Designing a minibinder against a bacterial phosphoesterase

The starting design is an 80-residue minibinder that lays its first strand alongside a strand of its target, a bacterial phosphoesterase, with its second helix resting nearby. All structures and binding outcomes here come from prediction, and none has been measured.

Target sequence: MILAVMGDSHDHRRPLVAAVKRAMDEGAQALFHLGDLVSPFMLDILKDFPSRIYLVIGNNDGDPLTVSRMIPQECPQIREYARSITVDIEDLRVAAFHYPTFARSIAACGDFQIVLYGHTHKFSERRIGDTLLLNPGDLMGLHEEMSFCLIDTETMEVRRLFVS

Starting binder sequence: MIKISKEEFNRLLEDYYSNKPGMTPYFSVEERDGKSIYRVSIRIDYPNEEPEEFYIEASKEEYEEYRKEFKKYLKWKRKQ

In silico complex, binder last:
């Protein structure tokens, strides 16, 4: 199974459109957005992804009530909208957070195969025991070139895809 | 992370496939403007010491061969 992992798009429409379209073209069966989507209007872009979406609430997501109300009507494929998400995907336990501190602590615990986080606007891939700890970078280009990731759950391969 | 020769890397993989403990192979791709860099890596964990990580950069063809063998090994291991 291919998981798409992205975040920190901060109302940057073009990079988010490109990342979602590429995730679809690669056959991703789940999409994680790790927070700081920001405007509820960005749901228009996420709804093009046809499979399940897990949307984390970040520190700049200032209107989560509006997003919560929009989801059932406009983007029901968003299965989880929360500050922290834990989900089983096949036989893998996945945790997703916006902040790195929670993600690092949970990864060290060893109860999860995949731990995802955002916030820093910097790509990071670490293996802690059998746990993948991953930040896909950002989709605004704050510190680095914009990127997102695909994870192959069969081998735990990470593909970092730069967006222009 | 330390880039090593393919000969050295293949010896580490032989150890892993022979069930030497504390080794974790993993696979990464960077793609920018239609160009890809393919990395095959091994993390080695030691009791009470910092882990070591080694990698190679491979052609797409070599990378897919390493990945196929790894997938076969993981499927076999899960059935055991």
């Amino acid at each position: 199974m291919i998981l798409a992992v992205m975040g920190d798009s901060h109302d940057h429409r073009r990079p988010l459109v490109a990342a979602v379209k590429r995730a679809m073209d690669e056959g991703a069966q789940a999409l994680f957005h790790l927070g700081d989507l920001v405007s509820p209007f960005m749901l228009d872009i996420l709804k093009d992804f046809p499979s399940r979406i897990y949307l984390v609430i970040g520190n700049n997501d200032g209107d989560p009530l509006t997003v919560s109300r929009m989801i059932p009507q406009e983007c029901p494929q968003i299965r989880e909208y929360a500050r922290s998400i834990t989900v089983d995907i096949e036989d893998l336990r996945v945790a997703a957070f916006h902040y790195p501190t929670f993600a690092r602590s949970i990864a060290a615990c060893g109860d999860f195969q995949i731990v995802l986080y955002g916030h820093t606007h910097k790509f990071s891939e670490r293996r802690i025991g059998d746990t993948l700890l991953l930040n896909p970078g950002d989709l605004m280009g704050l510190h680095e070139e914009m990127s997102f990731c695909l994870i192959d759950t069969e081998t735990m391969e990470v593909r970092r895809l730069f967006v222009s | 992370m330390i880039k090593i020769s393919k000969e050295e890397f293949n010896r580490l993989l032989e150890d892993y496939y022979s069930n030497k403990p504390g080794m974790t192979p993993y696979f990464s791709v960077e793609e920018r403007d239609g160009k890809s860099i393919y990395r095959v890596s091994i993390r080695i964990d030691y009791p009470n010491e910092e882990p070591e990580e080694f990698y190679i950069e491979a052609s797409k063809e070599e990378y897919e061969e390493y990945r196929k063998e790894f997938k076969k090994y993981l499927k076999w291991k899960r059935k055991q």

The backbones of binder F27, V29 and E31 hydrogen-bond with those of target V158, R160 and F162. Binder E31 also forms salt bridges with target R22 and R159, while R67, K71 and K75 on the binder's helix meet an acidic patch made of target D152, E154 and E157. Every replacement is in the binder, and each mutant is built on and compared with the baseline, the best design so far.

What happens when Y26W and F27W put two tryptophans in the first strand? The mutant is expected to be a much weaker binder. W26 still lies against target R127 and adds a hydrogen bond to target E125, which binder S28 loses. W27 touches target T155 as well as E157 but gives up the backbone bond to V158, and binder F70 loses its contact with T155. The added bulk may disturb the fit, though the two effects cannot be separated.

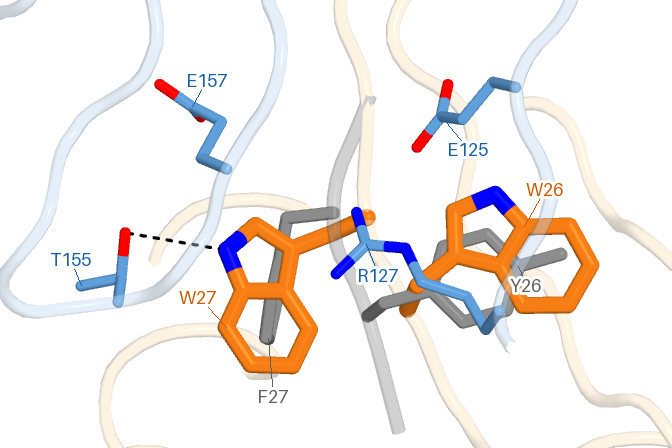
Y26W and F27W near target E125, R127, T155 and E157, with old side chains gray, new ones orange and target residues blue. Each close-up shows one of several predicted models, with close polar atoms joined by dashes; the text goes by what most predictions agree on, which may be fewer bonds.

How does S28E, on the same strand, fare? It is predicted to impair binding severely. The serine hydrogen-bonds to target E125, whereas the mutant cannot be placed reliably on the target. A longer side chain may fit poorly here, and a negative charge beside E125 could add to the trouble.

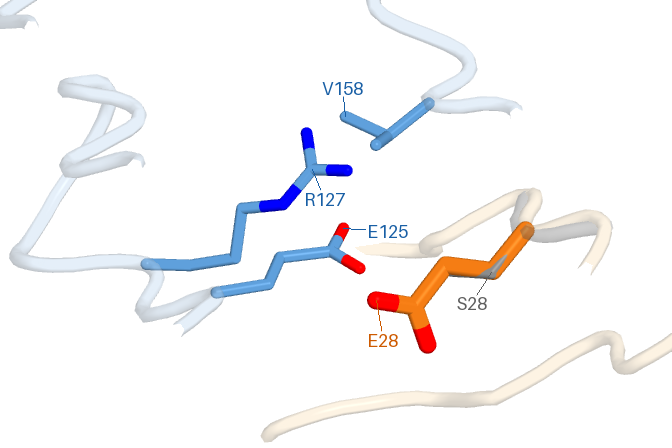
S28E laid onto the earlier design's pose, with target E125, R127 and V158.

What does P25N do near the start of that strand? This mutant is expected to be a stronger binder and becomes the baseline. Neither residue holds a steady contact with the target, and the bond from binder S28 to target E125 disappears, so the contacts do not explain the gain. Removing proline may let the strand's backbone settle more easily.

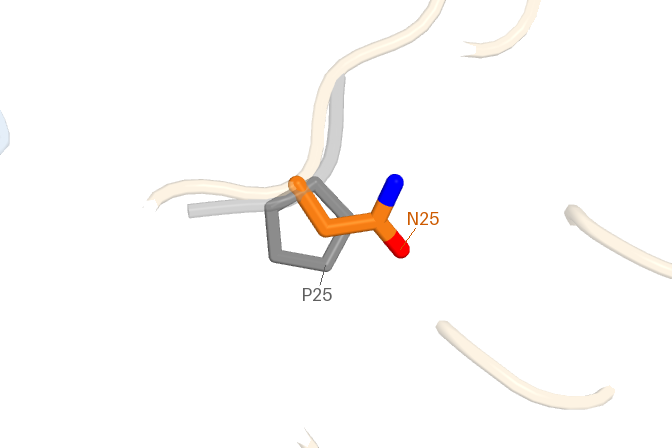
P25N, with no target residue close enough to be drawn.

What follows from R67W in the second helix? A much weaker binder is expected. The arginine forms salt bridges with target D152 and E157 and a hydrogen bond to T155, and with tryptophan no dependable binding arrangement emerges. A bulky neutral ring probably cannot stand in for a positive charge between two acids.

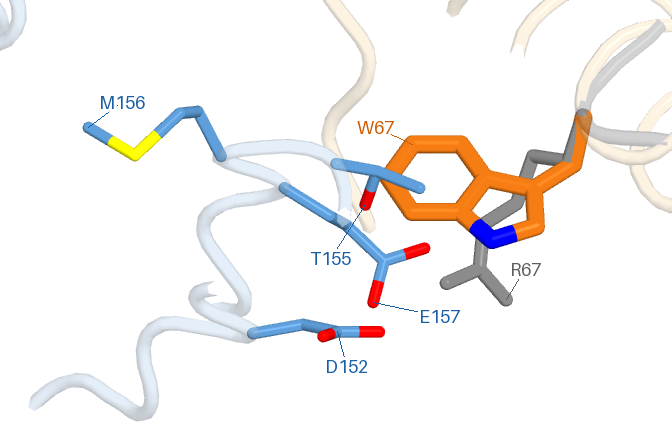
R67W laid onto the earlier design's pose, with target D152, T155, M156 and E157.

How do the first-strand replacements F27Y and E31R work together? They are predicted to impair binding greatly. In the baseline, F27 rests on target E157 and E31 pairs with target R22 and R159; the mutant's position on the target is uncertain. An arginine facing two arginines is a plausible cause, but the tyrosine may contribute.

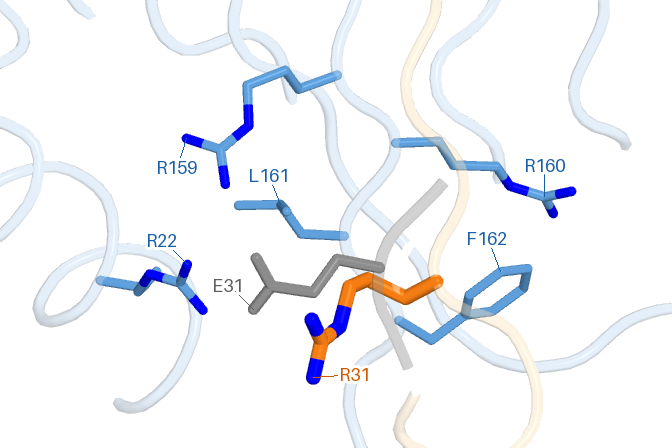
E31R laid onto the earlier design's pose, with target R22 and R159 through F162.

What about Y26W with the loop replacement A58P? The pair is predicted to improve binding, and both are carried forward. Tryptophan lies against target R127 as tyrosine does, while position 58 has no lasting target contact in either form. A broader ring may suit the arginine's flat, charged group, and proline may stiffen the loop, but neither can be credited alone.

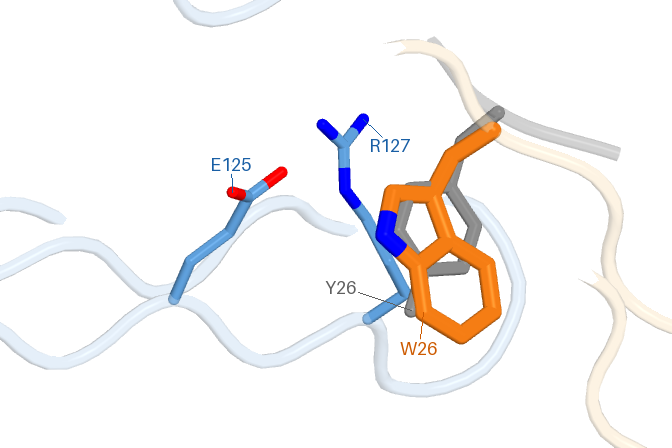
Y26W with target E125 and R127.

What is the effect of W26E in the strand and F70H in the second helix? The mutant is expected to be a far weaker binder. The baseline's W26 rests on target R127 and its F70 on target T155, but the mutant has no trustworthy placement. Although glutamate could in principle pair with R127, the result suggests that this does not make up for losing one or both large hydrophobic rings.

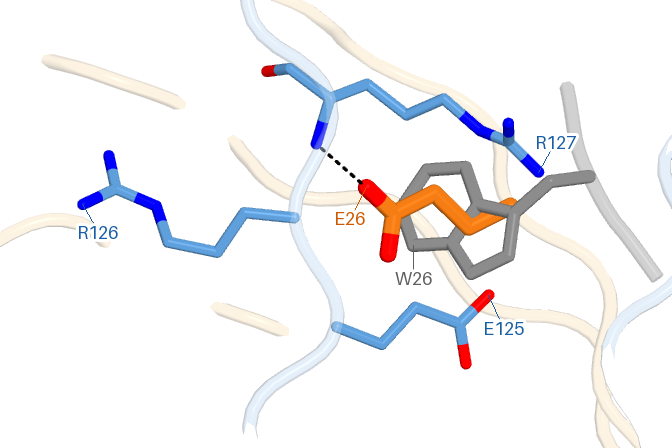
W26E with target E125, R126 and R127.

How does the second helix respond to R67K and L74H? Predicted binding is about the same, so the baseline stays. Lysine keeps the salt bridge to target E157 but not the one to D152. L74 only grazes target E154 and T155, and histidine makes no steady contact. Set beside R67W, this suggests that a flexible positive side chain at 67 matters more than reaching both acids.

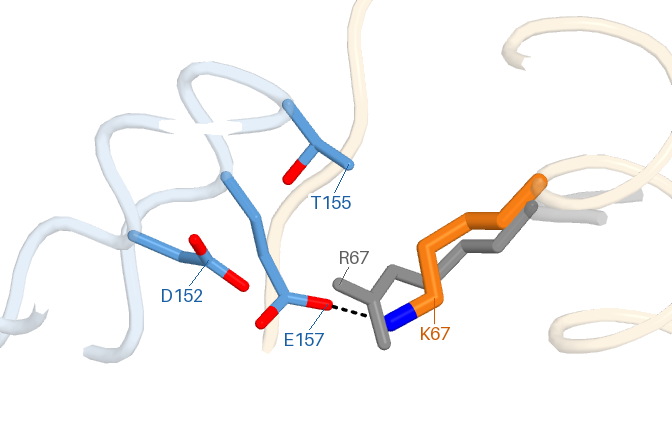
R67K with target D152, T155 and E157.

What comes of F27L in the strand and Y66R in the second helix? A stronger binder is expected, and this mutant becomes the baseline. Leucine stays against target E157, although the backbone bond to V158 is lost. Position 66 has no steady target contact before or after. Along the helix, binder R67 and L74 now touch target T155 in place of F70, and binder K71 gains a salt bridge to target E154. The helix may be better seated, through either replacement or both.

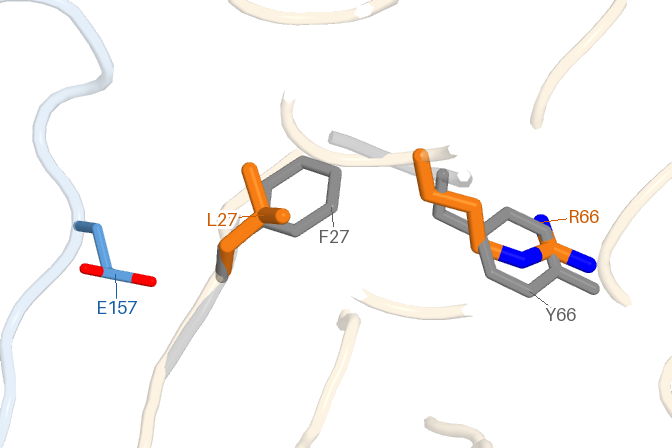
F27L and Y66R with target E157.

What if L27R and S28R put adjacent arginines in the strand? They are predicted to impair binding sharply. R27 only brushes the target where leucine sits against E157. Unlike the lightly touching serine, R28 reaches target F123 and forms a salt bridge with E125, but binder R43 ends up near the like charge of target R126. Lost packing and repulsion may outweigh the new bridge.

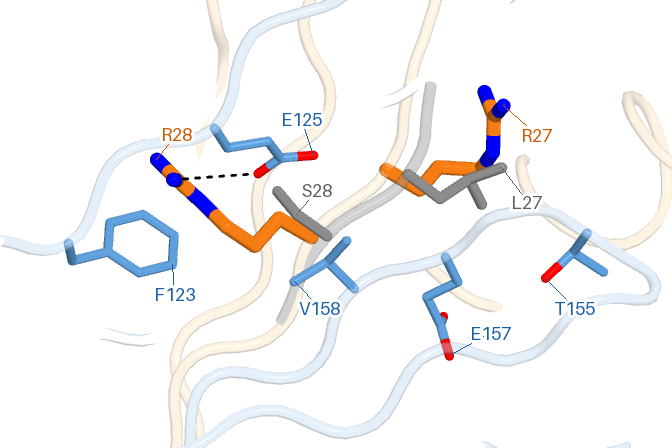
L27R and S28R with target F123, E125, T155, E157 and V158.

Where do S28G in the strand and K77H in the second helix lead? The mutant is expected to be a much weaker binder. Serine skims target E125, E157 and V158, and glycine only V158. Histidine loses the lysine's salt bridge to target D130, and binder R67 no longer packs against target E157, although binder L27 gains a backbone bond to V158. A floppier strand, the missing charge pair or both could be responsible.

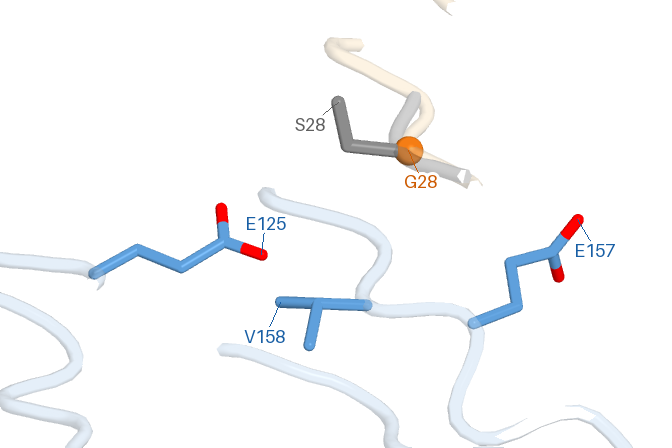
S28G with target E125, E157 and V158.

What does shortening a first-strand acid with E30D do? It leaves predicted binding essentially unchanged and is not kept. Both side chains rest against target F162, so this contact seems not to need glutamate's extra length.

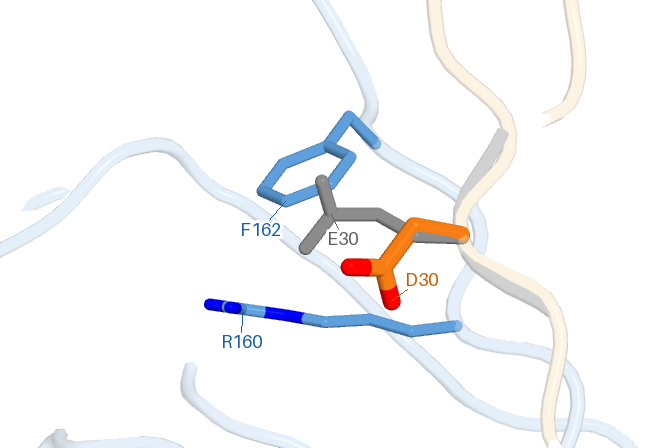
E30D with target R160 and F162.

How do E31V and R32M, further along the strand, turn out? Together they are predicted to impair binding heavily. Position 31 keeps its backbone bonds, and the packing against target L161 and F162 survives. What goes are the salt bridges from E31 to target R22 and R159 and from R32 to target E145. Strand pairing and packing apparently cannot compensate for these charge pairs.

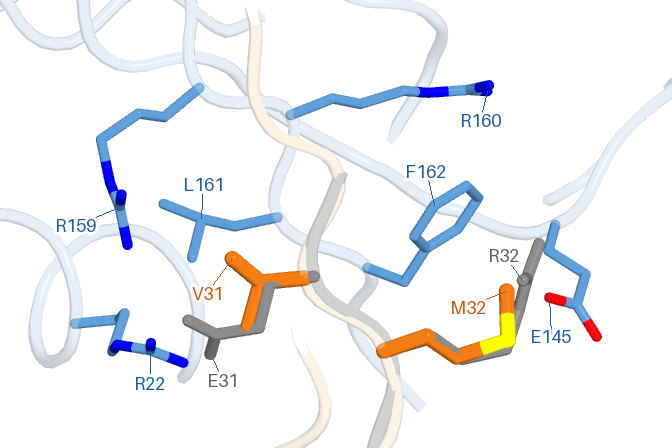
E31V and R32M with target R22, E145 and R159 through F162.

What results from R43L in the second strand and K71R in the second helix? Binding is expected to stay about level, and neither replacement is adopted. Leucine drops the hydrogen bond to the backbone of target R127. R71, like the lysine, touches target E154 and T155 and forms a salt bridge with E154. The lost bond appears dispensable, unless the two effects offset each other.

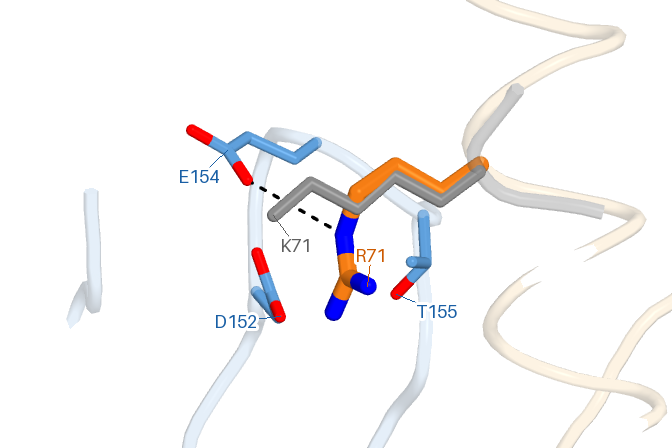
K71R with target D152, E154 and T155.

What happens with E31K in the strand and F70L in the helix? A far weaker binder is expected. In the baseline, E31 bridges to target R22 and R159 while F70 scarcely meets target T155, and the mutant cannot be positioned with confidence. The charge reversal is the likelier cause, though this pair does not isolate it.

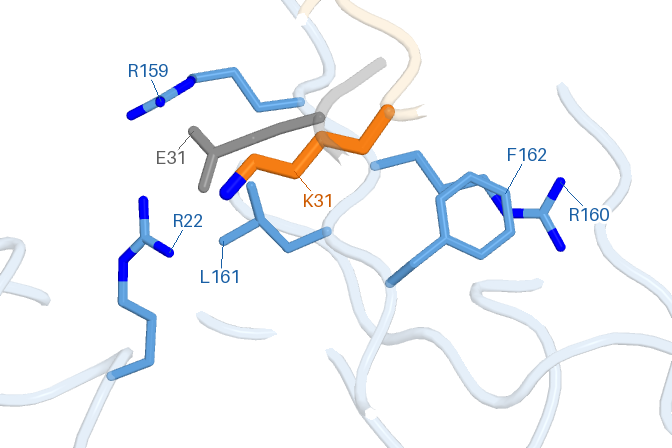
E31K laid onto the earlier design's pose, with target R22 and R159 through F162.

How does the binder take W26G in the strand and P58L in the loop? The pair is predicted to impair binding. Glycine retains little of the tryptophan's contact with target R127, and position 58 still has no steady partner. Binder L27 gains backbone bonds to target R127 and V158, while binder R43 loses its bond to R127 and approaches the positive target R126. Losing the ring may matter, as may the altered loop.

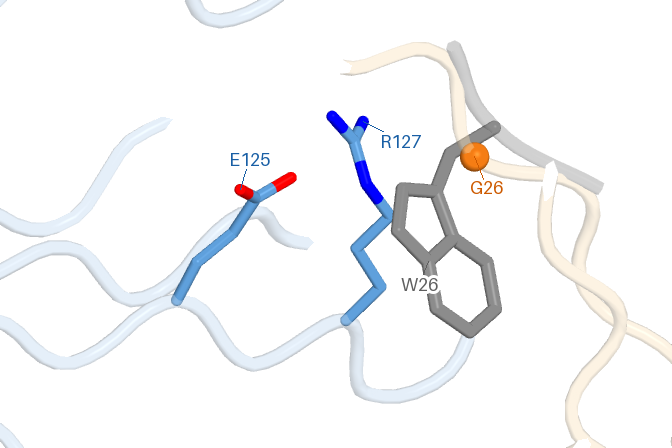
W26G with target E125 and R127.

What does E31R do by itself? The mutant is expected to be a much weaker binder. The backbone bonds to target R160 and F162 and the contact with L161 remain, but the salt bridges vanish and the new arginine sits near target R22. Binder T24 also loses contact with target R127. This single replacement shows that the side chain at 31 matters to the prediction, most likely through its charge.

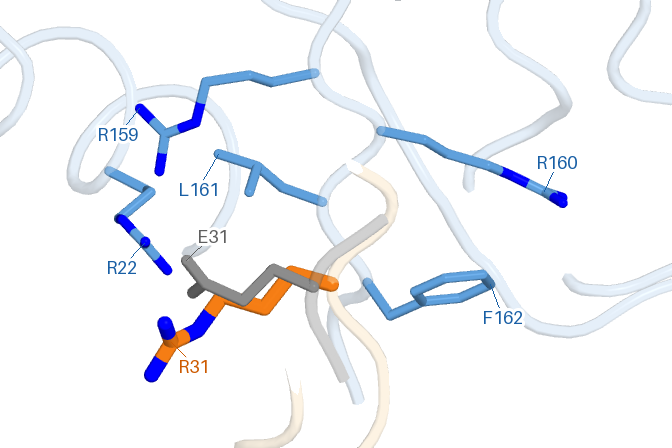
E31R with target R22 and R159 through F162.

And R32K, at the neighboring position? No appreciable change in binding is predicted, so the baseline stands. Lysine preserves the arginine's salt bridge with target E145 and its contact with F162, suggesting that either positive side chain serves.

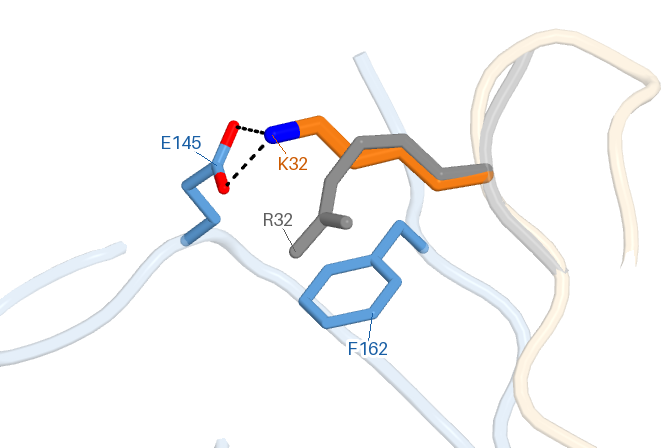
R32K with target E145 and F162.

The best design overall carries P25N, Y26W, F27L, A58P and Y66R. It is expected to be a much stronger binder than the starting design, and its interface is predicted with confidence.

Final binder sequence: MIKISKEEFNRLLEDYYSNKPGMTNWLSVEERDGKSIYRVSIRIDYPNEEPEEFYIEPSKEEYEERRKEFKKYLKWKRKQ

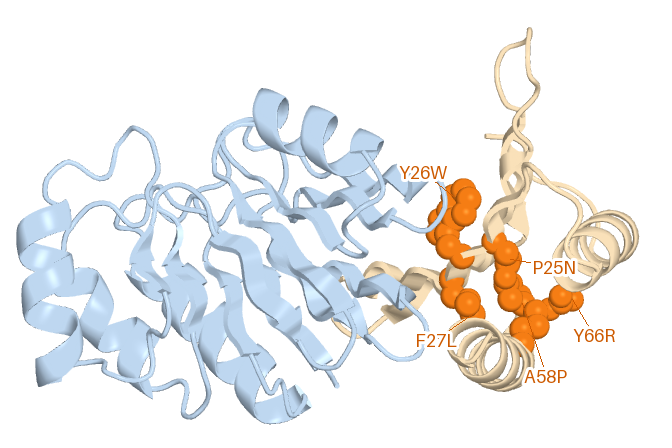
The whole final complex, with the target pale blue, the binder pale orange and side chains that differ from the start as orange spheres.

Against this target, the predictions favor a binder strand that pairs through V29 and E31 with the backbone of target V158, R160 and F162. The clearest side-chain preference is glutamate at binder position 31, facing target R22 and R159. Along the same strand, they favor a large aromatic at 26 against target R127, leucine at 27 against target E157, serine at 28, either acid at 30, and arginine or lysine at 32 for target E145.

On the binder's helix, they favor positive side chains at 67, 71 and probably 77, facing target E157, E154 and D130 respectively. Binder N25 improves predicted binding without a steady target contact, while P58 and R66 are supported only as members of pairs. The predictions argue against a positive charge at 31, tryptophan at 67 and glutamate at 28. With less certainty, since these come from paired replacements, they also discourage removing the ring at 26, tryptophan or arginine at 27, arginine or glycine at 28, and neutral side chains at 31 and 32.